How do you grip a surface that is crowded with positive charge and offers little grease to hold? That is the problem posed by this site on a bacterial cytoplasmic protein. Lysines and arginines, many in loops, mingle with serines and asparagines, while a few leucines and a phenylalanine supply the nonpolar surface. Polar groups are comfortable in water, so a binder has to compensate for any water it displaces.

Target sequence: MSNNDIMRGFRYALDIKDSEMVEAFKISGYELTVEDLKNFLKKDSEEGQVKCNDRIMTLFLDGFITLKRGKKEPKEGEVKKPEKKLTNNMILKKMQISLNLRSDDMLKIFKAAGLELSNSELSALFRNKSHKNYMECGDKFMRNFLKGLTITYRG

The starting design is a helical minibinder of 65 residues: GLEDLGNYETPEELAEALYYLIIEMIENGASEDEIEEALEAFYLAAIDSGLDYEDEQDEIERALQ

Computed backbone of the complex, before any changes:
Amino acid sequence: MSNNDIMRGFRYALDIKDSEMVEAFKISGYELTVEDLKNFLKKDSEEGQVKCNDRIMTLFLDGFITLKRGKKEPKEGEVKKPEKKLTNNMILKKMQISLNLRSDDMLKIFKAAGLELSNSELSALFRNKSHKNYMECGDKFMRNFLKGLTITYRG
Amino acid sequence: GLEDLGNYETPEELAEALYYLIIEMIENGASEDEIEEALEAFYLAAIDSGLDYEDEQDEIERALQ
Repeated sequence: MSNNDIMRGFRYALDIKDSEMVEAFKISGYELTVEDLKNFLKKDSEEGQVKCNDRIMTLFLDGFITLKRGKKEPKEGEVKKPEKKLTNNMILKKMQISLNLRSDDMLKIFKAAGLELSNSELSALFRNKSHKNYMECGDKFMRNFLKGLTITYRG
Repeated sequence: GLEDLGNYETPEELAEALYYLIIEMIENGASEDEIEEALEAFYLAAIDSGLDYEDEQDEIERALQ
């Protein structure tokens, strides 16, 4: 799955309005038009799709967290974070934070899509990549999470 | 113990609690399986906290190396 696929699926599941998405980007300091946004949301088969790279996805998700949860308190002396590769595990964490989902909410969302996770598997999805019991959030997990969100939020 | 994984107000408090939990378990001779069970419980509590602990998680993992 591309970041475009994930962004489009997340937007659909939560029925996020174009204005809310533009505002999330603006909160992160990234100005875009509604036309620019629509090009990110295009399917791979549609002409004029613009690639949603890791920087763009991070800017959206961080801005969306702020939009939904309010500003987090900065650390004293905090500096601009270095850029990281954005993994699907990090995307999953940011979605979870933005929606204030608890661990049992997460399990129910996966179950709604037909994927039953144990507590151990859920814990493993949220661990650091360097951890010995880290579980990669592959396409299977991400597709089922987005499907479960759609069922849960759109019914 | 695991009951010490209660509500935390900041990601830094969560990170500190994890660090001291693991250190205490190692010092008391906890098995690898017991430490793993505690880590599982900790990360489920972290999810439930709603805190954005991404940066602190990296610091914890490095400190435990």

Every structure and outcome here is computed, and none comes from a binding measurement. Each variant is made from the best design so far, the incumbent, and compared with it.

## Variant 1: L39->P

Q: Does L39->P disrupt the binder's association with the target?

A: Yes, the predicted disruption is severe. L39, in the binder's second helix, rests against the target's H131, and the proline version has no reliable placement on the target. Proline lacks the backbone NH that a helix needs, so the damage probably goes beyond one contact.

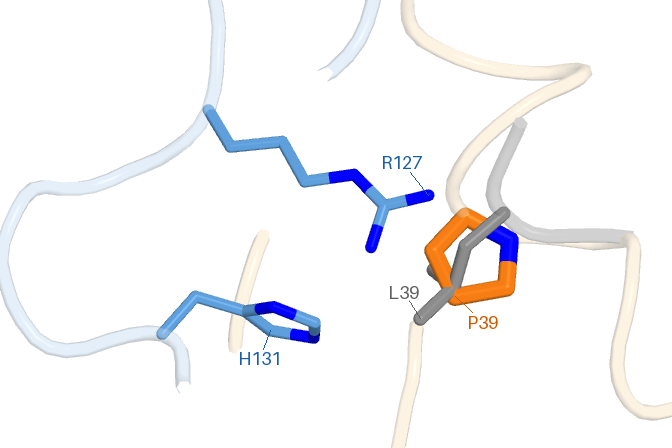
L39->P near target residues R127 and H131, with the old side chain gray, the new one orange and the target's residues blue. These views use one predicted model apiece and draw its polar contacts as dashes; a bond that most other predictions lack is treated as absent in the text.

## Variant 2: I47->N

Q: Would I47->N be a step backward for this binder?

A: Yes, predicted binding worsens. From helix 2, I47 nestles among the target's Q96, R102, S103, L122 and F126, and its backbone hydrogen-bonds to Q96. Asparagine leaves the docking uncertain. It is similar in size but polar, likely a poor partner for leucine and phenylalanine.

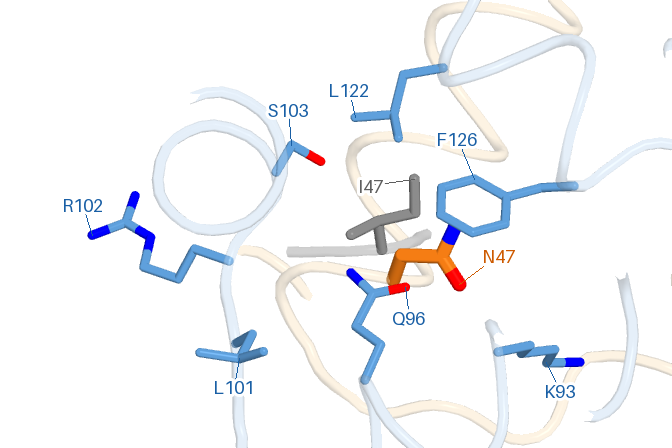
I47->N with target residues including Q96, L122 and F126.

## Variant 3: E32->K + E36->S + I47->L

Q: If you tried E32->K + E36->S + I47->L, what outcome for binding would you anticipate?

A: A predicted decline, with no dependable model of the complex. In helix 2, E32 and E36 form salt bridges to the target's K132 and R127, respectively. The mutations reverse one charge, remove the other and reshape the side chain at 47, so the blame cannot be apportioned.

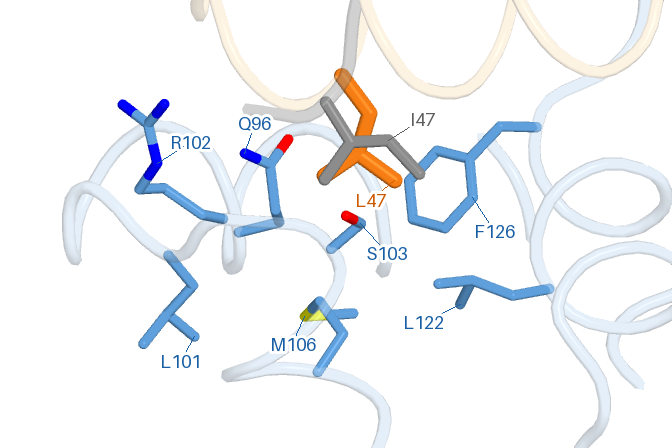
I47->L with target residues including M106, L122 and F126.

## Variant 4: D48->Q

Q: Does D48->Q disrupt association with the target?

A: Yes, association is predicted to weaken. D48, late in helix 2, lies against the target's R102 and hydrogen-bonds to both the side chain and backbone of S103. Glutamine's contacts are unresolved, but a longer, neutral side chain plausibly suits this positive niche less well.

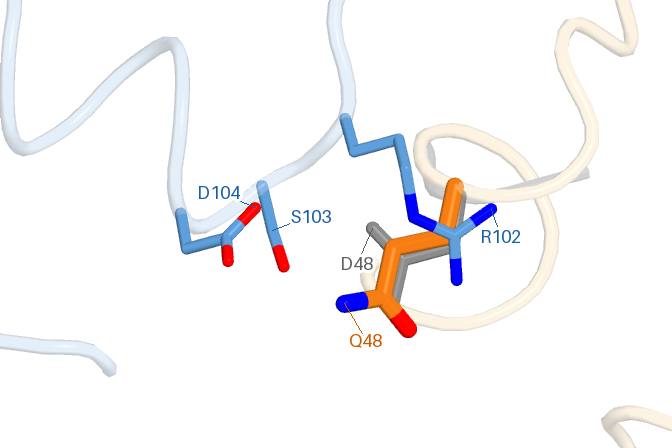
D48->Q laid onto the incumbent's pose, beside target residues R102, S103 and D104.

## Variant 5: D48->Y

Q: Would D48->Y set this binder back?

A: Yes, modelled binding worsens greatly, and no clear binding mode emerges. Tyrosine can form hydrogen bonds, but its hydroxyl sits beyond a bulky ring, probably too far out to replace aspartate's bonds to the target's S103.

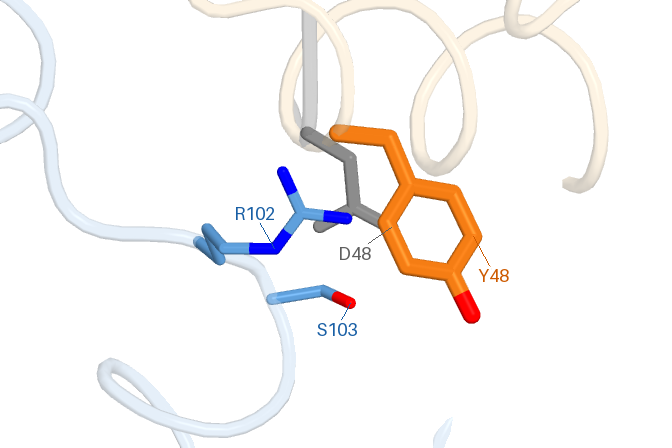
D48->Y overlaid on the incumbent's pose, beside target residues R102 and S103.

## Variant 6: G50->L

Q: What would you expect G50->L to do to binding?

A: A steep decline is predicted. G50 sits in the loop after helix 2, where its backbone hydrogen-bonds to the target's R69. With leucine, the binder's position becomes doubtful. Glycine allows backbone angles that other residues resist, and this turn may need them.

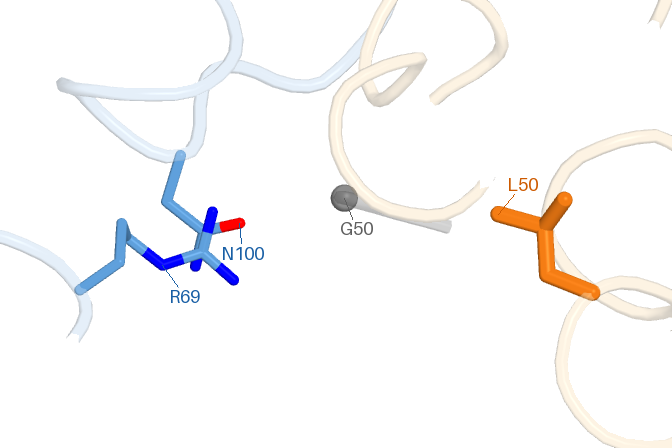
G50->L laid onto the incumbent's pose, near target residues R69 and N100.

## Variant 7: D48->L

Q: Does D48->L interfere with association?

A: Yes, computed association suffers badly, leaving no trustworthy pose. Leucine branches much as aspartate does, but its side chain offers neither hydrogen bonds for the target's S103 nor a charge to complement R102. Shape alone appears insufficient.

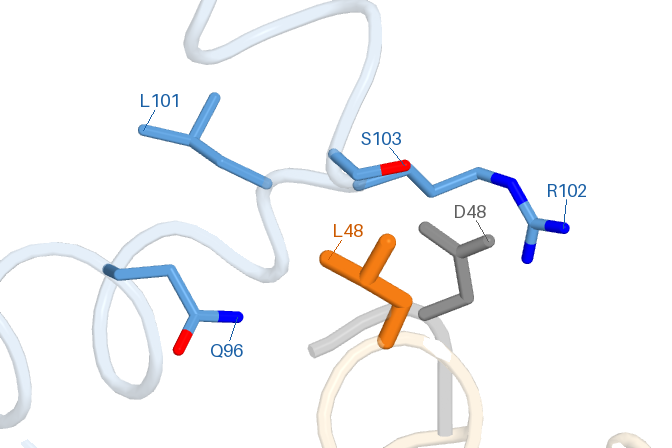
D48->L overlaid on the incumbent's pose, with target residues Q96, L101, R102 and S103.

## Variant 8: I47->S

Q: Would I47->S be a step backward?

A: Yes, binding is expected to worsen. Serine is small and polar, and presumably cannot cover the target's L122 and F126 as isoleucine does. That is an inference from the old contacts, since the new arrangement is uncertain.

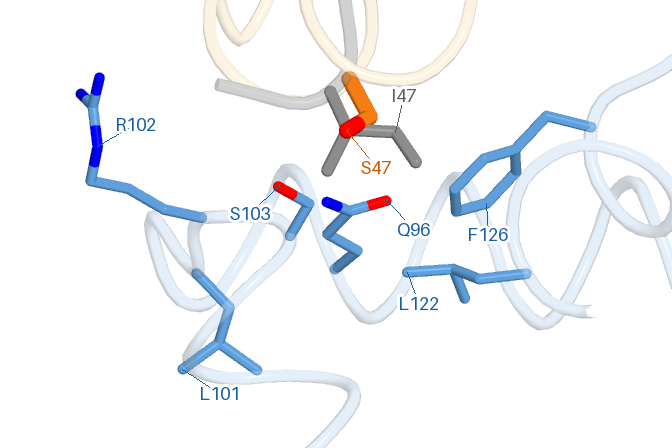
I47->S with target residues including Q96, L122 and F126.

## Variant 9: D48->V

Q: If you tried D48->V, what would you anticipate?

A: A large drop in predicted binding, without a settled docking. Valine's side chain cannot make aspartate's hydrogen bonds to the target's S103. Because valine is compact, the result suggests that lost polarity matters here even without added bulk.

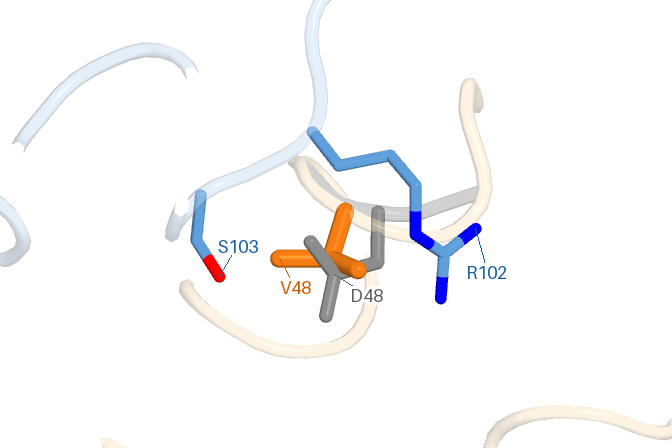
D48->V laid onto the incumbent's pose, beside target residues R102 and S103.

## Variant 10: Y43->K

Q: Does Y43->K disrupt the binder's hold on the target?

A: Yes, the predicted hold is far weaker. Y43, midway along helix 2, leans against the target's S123 and R127. The lysine variant cannot be placed reliably, perhaps because it gives up a broad ring and brings positive charge toward an arginine.

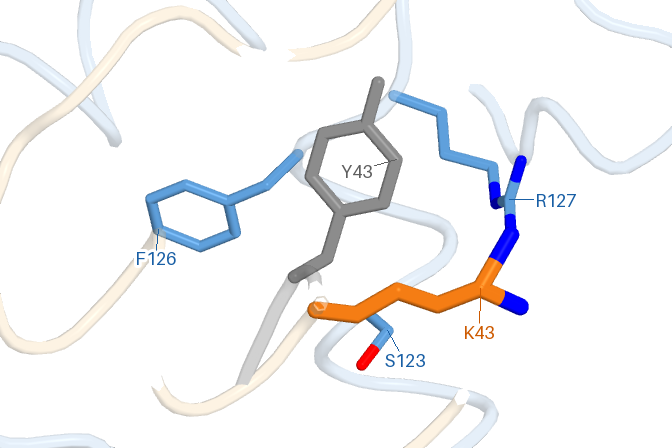
Y43->K with target residues S123, F126 and R127.

## Variant 11: I47->K

Q: Would I47->K move this binder backward?

A: Yes, modelled binding worsens and the pose becomes unclear. Lysine has a long hydrocarbon stem, but taking isoleucine's place would likely put its charged tip near the target's nonpolar L122 and F126 or its positive R102.

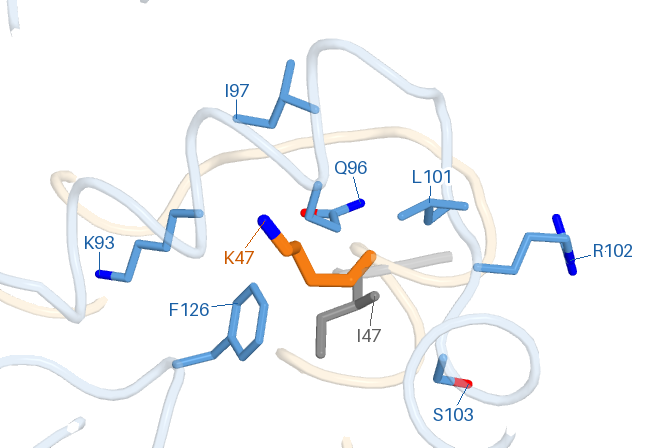
I47->K overlaid on the incumbent's pose, with target residues including K93, R102 and F126.

## Variant 12: E40->K

Q: What outcome for binding would you anticipate from E40->K?

A: A sharp predicted decline. E40, in helix 2, hydrogen-bonds to the target's S120 and touches S123. No convincing complex emerges with lysine. The target's R127 is nearby, so repulsion is a reasonable suspect.

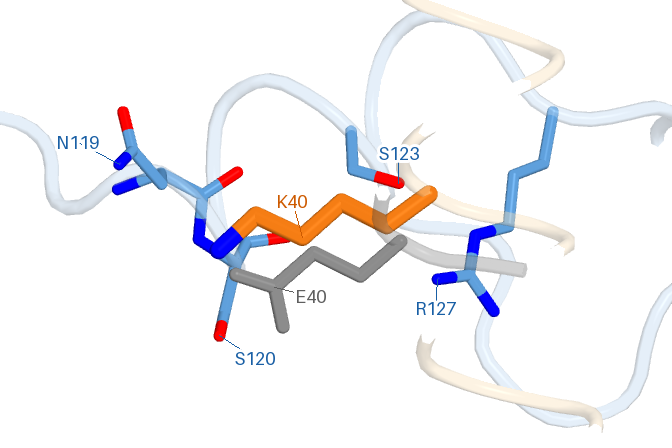
E40->K laid onto the incumbent's pose, with target residues N119, S120, S123 and R127.

## Variant 13: E40->Q + I47->A + D48->M

Q: Does E40->Q + I47->A + D48->M disrupt association?

A: Yes, heavily, according to the prediction, and the new contacts cannot be trusted. Helix 2 loses the acids facing the target's S120 and S103, along with most of the side chain covering L122 and F126. Any of these losses could contribute.

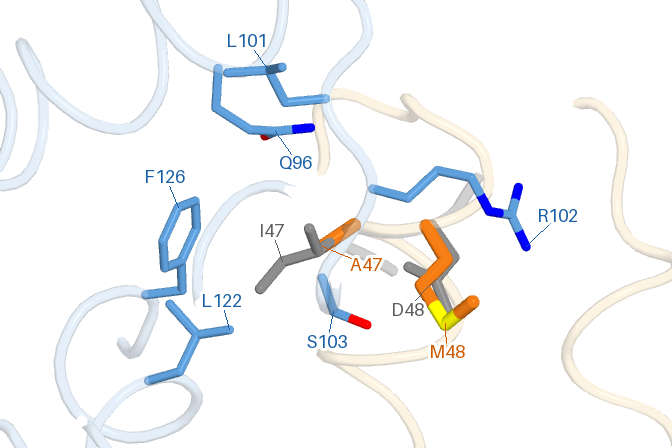
I47->A + D48->M overlaid on the incumbent's pose, with target residues including R102, S103, L122 and F126.

## Variant 14: E56->Y

Q: Would E56->Y be a step backward for this binder?

A: No, it is a large predicted step forward. E56, in helix 3, forms a salt bridge with the target's K75, whereas tyrosine finds no consistent partner. Elsewhere, the binder's Y43 gains contact with target F126, and its D52 gains a salt bridge to target K93, while its E40 loses touch with target S123.

Tyrosine's own contacts do not explain the gain, which may reflect a shift in how the binder sits. This variant replaces the starting design as the incumbent.

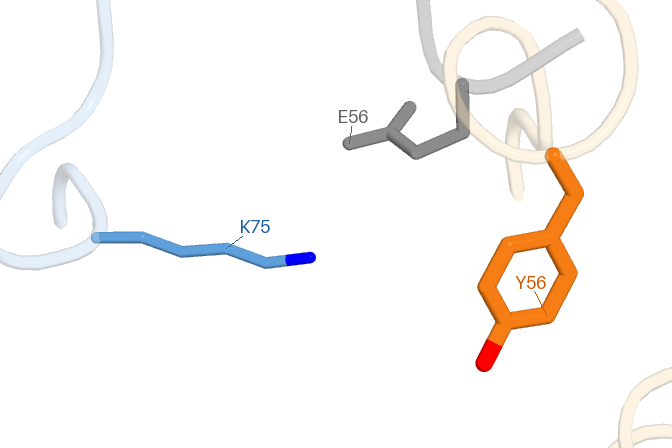
E56->Y with target residue K75.

## Variant 15: E40->D + Y56->W + D58->E

Q: If you tried E40->D + Y56->W + D58->E, what would you anticipate?

A: An improvement in predicted binding. The shorter D40 gives up contact with the target's N119 but keeps a hydrogen bond to S120, adds one to S123 and forms a salt bridge with R127. In helix 3, W56 has no persistent target contact, and the acid at 58 switches from target K81 to K84.

Elsewhere, the binder's E36 gains a hydrogen bond to target H131, while its backbone bonds to target Q96 and R69 disappear. D40 looks helpful, but this variant cannot separate the mutations. All three pass into the new incumbent.

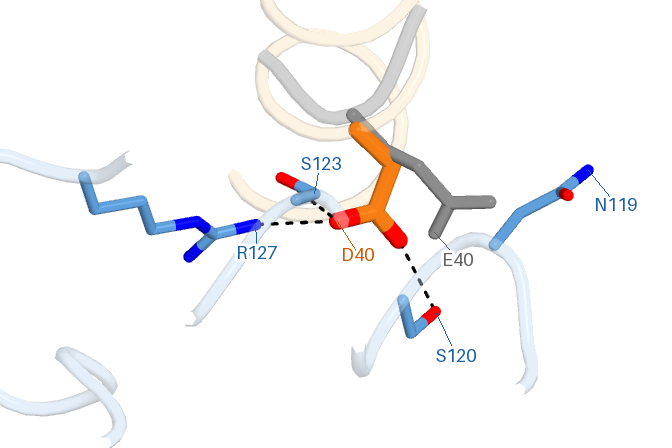
E40->D with target residues N119, S120, S123 and R127.

## Variant 16: D40->Q + D55->E + Q57->E

Q: Does D40->Q + D55->E + Q57->E disrupt association?

A: Yes, modelled association is much poorer. Q40 merely touches the target's S120, losing aspartate's hydrogen bonds and its bridge to R127. In helix 3, E55 loses the salt bridge to target K81, and E57 hydrogen-bonds to the backbone of target N128 instead of F126. The thinner polar network probably matters, though no single mutation is isolated.

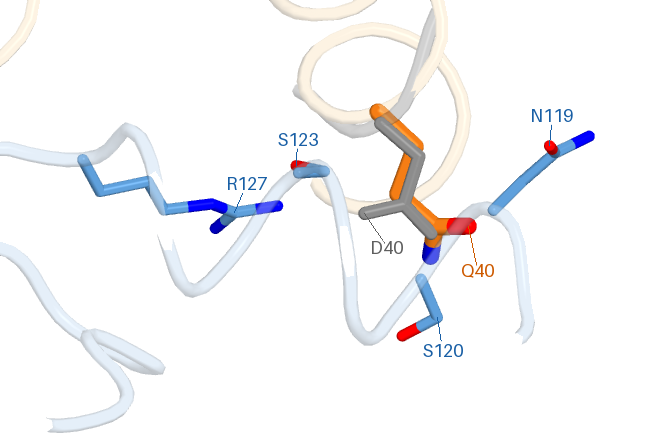
D40->Q with target residues N119, S120, S123 and R127.

## Variant 17: E36->N + I47->S + Q57->T

Q: Would E36->N + I47->S + Q57->T be a step backward?

A: Yes, predicted binding is far worse, with no well-defined pose. In the incumbent, E36 engages the target's R127, H131 and N133, I47 covers its nonpolar patch, and Q57 bonds to its F126 backbone. All three side chains get shorter. I47->S alone hurts the starting design, but its share here is unknown.

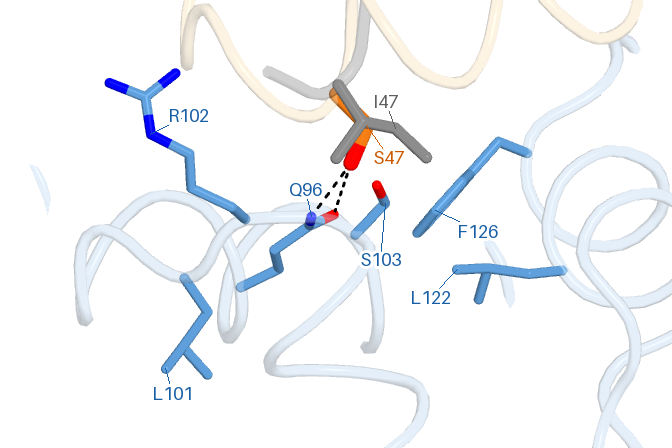
I47->S with target residues including R102, L122 and F126.

## Variant 18: D40->E

Q: What would you anticipate for binding after D40->E?

A: A large predicted decline. Glutamate still hydrogen-bonds to the target's S120 but loses the links to S123 and R127. The binder's E36 also loses its bond to target H131. Charge is unchanged and W56 and E58 remain, so this isolates a single extra methylene, which seems to push the carboxylate out of register.

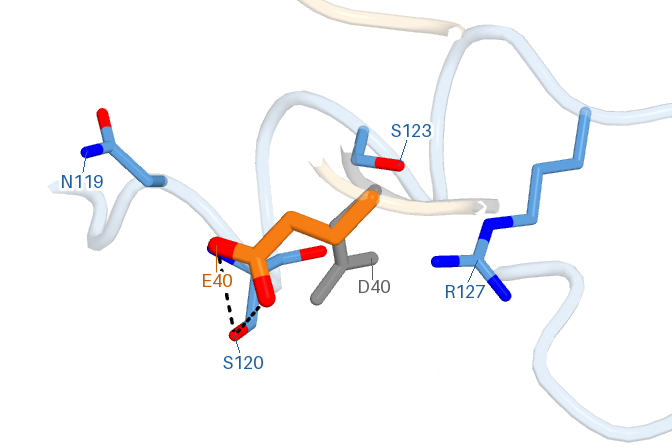
D40->E with target residues N119, S120, S123 and R127.

## What this target wants

The best design overall is variant 15, which carries E40->D + E56->W + D58->E and is predicted to bind far better than the start.

Final sequence: GLEDLGNYETPEELAEALYYLIIEMIENGASEDEIEEALDAFYLAAIDSGLDYEDWQEEIERALQ

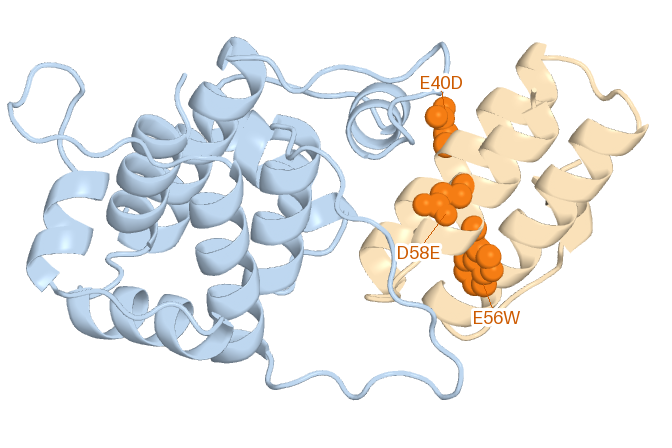
The final complex, with the target pale blue, the binder pale orange and side chains that differ from the start as orange spheres.

The predictions favor a second helix with a nonpolar center flanked by acids. Binder residues Y43, L44 and I47 cover the area around the target's L122 and F126, with a ring preferred over lysine at 43 and isoleucine over polar residues at 47. On either side, short acids do best: D40 for the target's S120, S123 and R127, and D48 for its R102 and S103.

At the edges, the binder's E32, E36, E54, D55 and E58 pair with positive target residues, and Q57 bonds to the target's backbone, though none is tested alone. Tyrosine is favored over glutamate at binder position 56, and the best design keeps an aromatic residue there, for reasons the contacts leave open.

In the binder, the predictions argue against proline at 39, lysine at 40, 43 or 47, nonpolar or longer neutral side chains at 48, and leucine in place of the loop's G50. At position 40 of the final design, even the longer acid is something to avoid.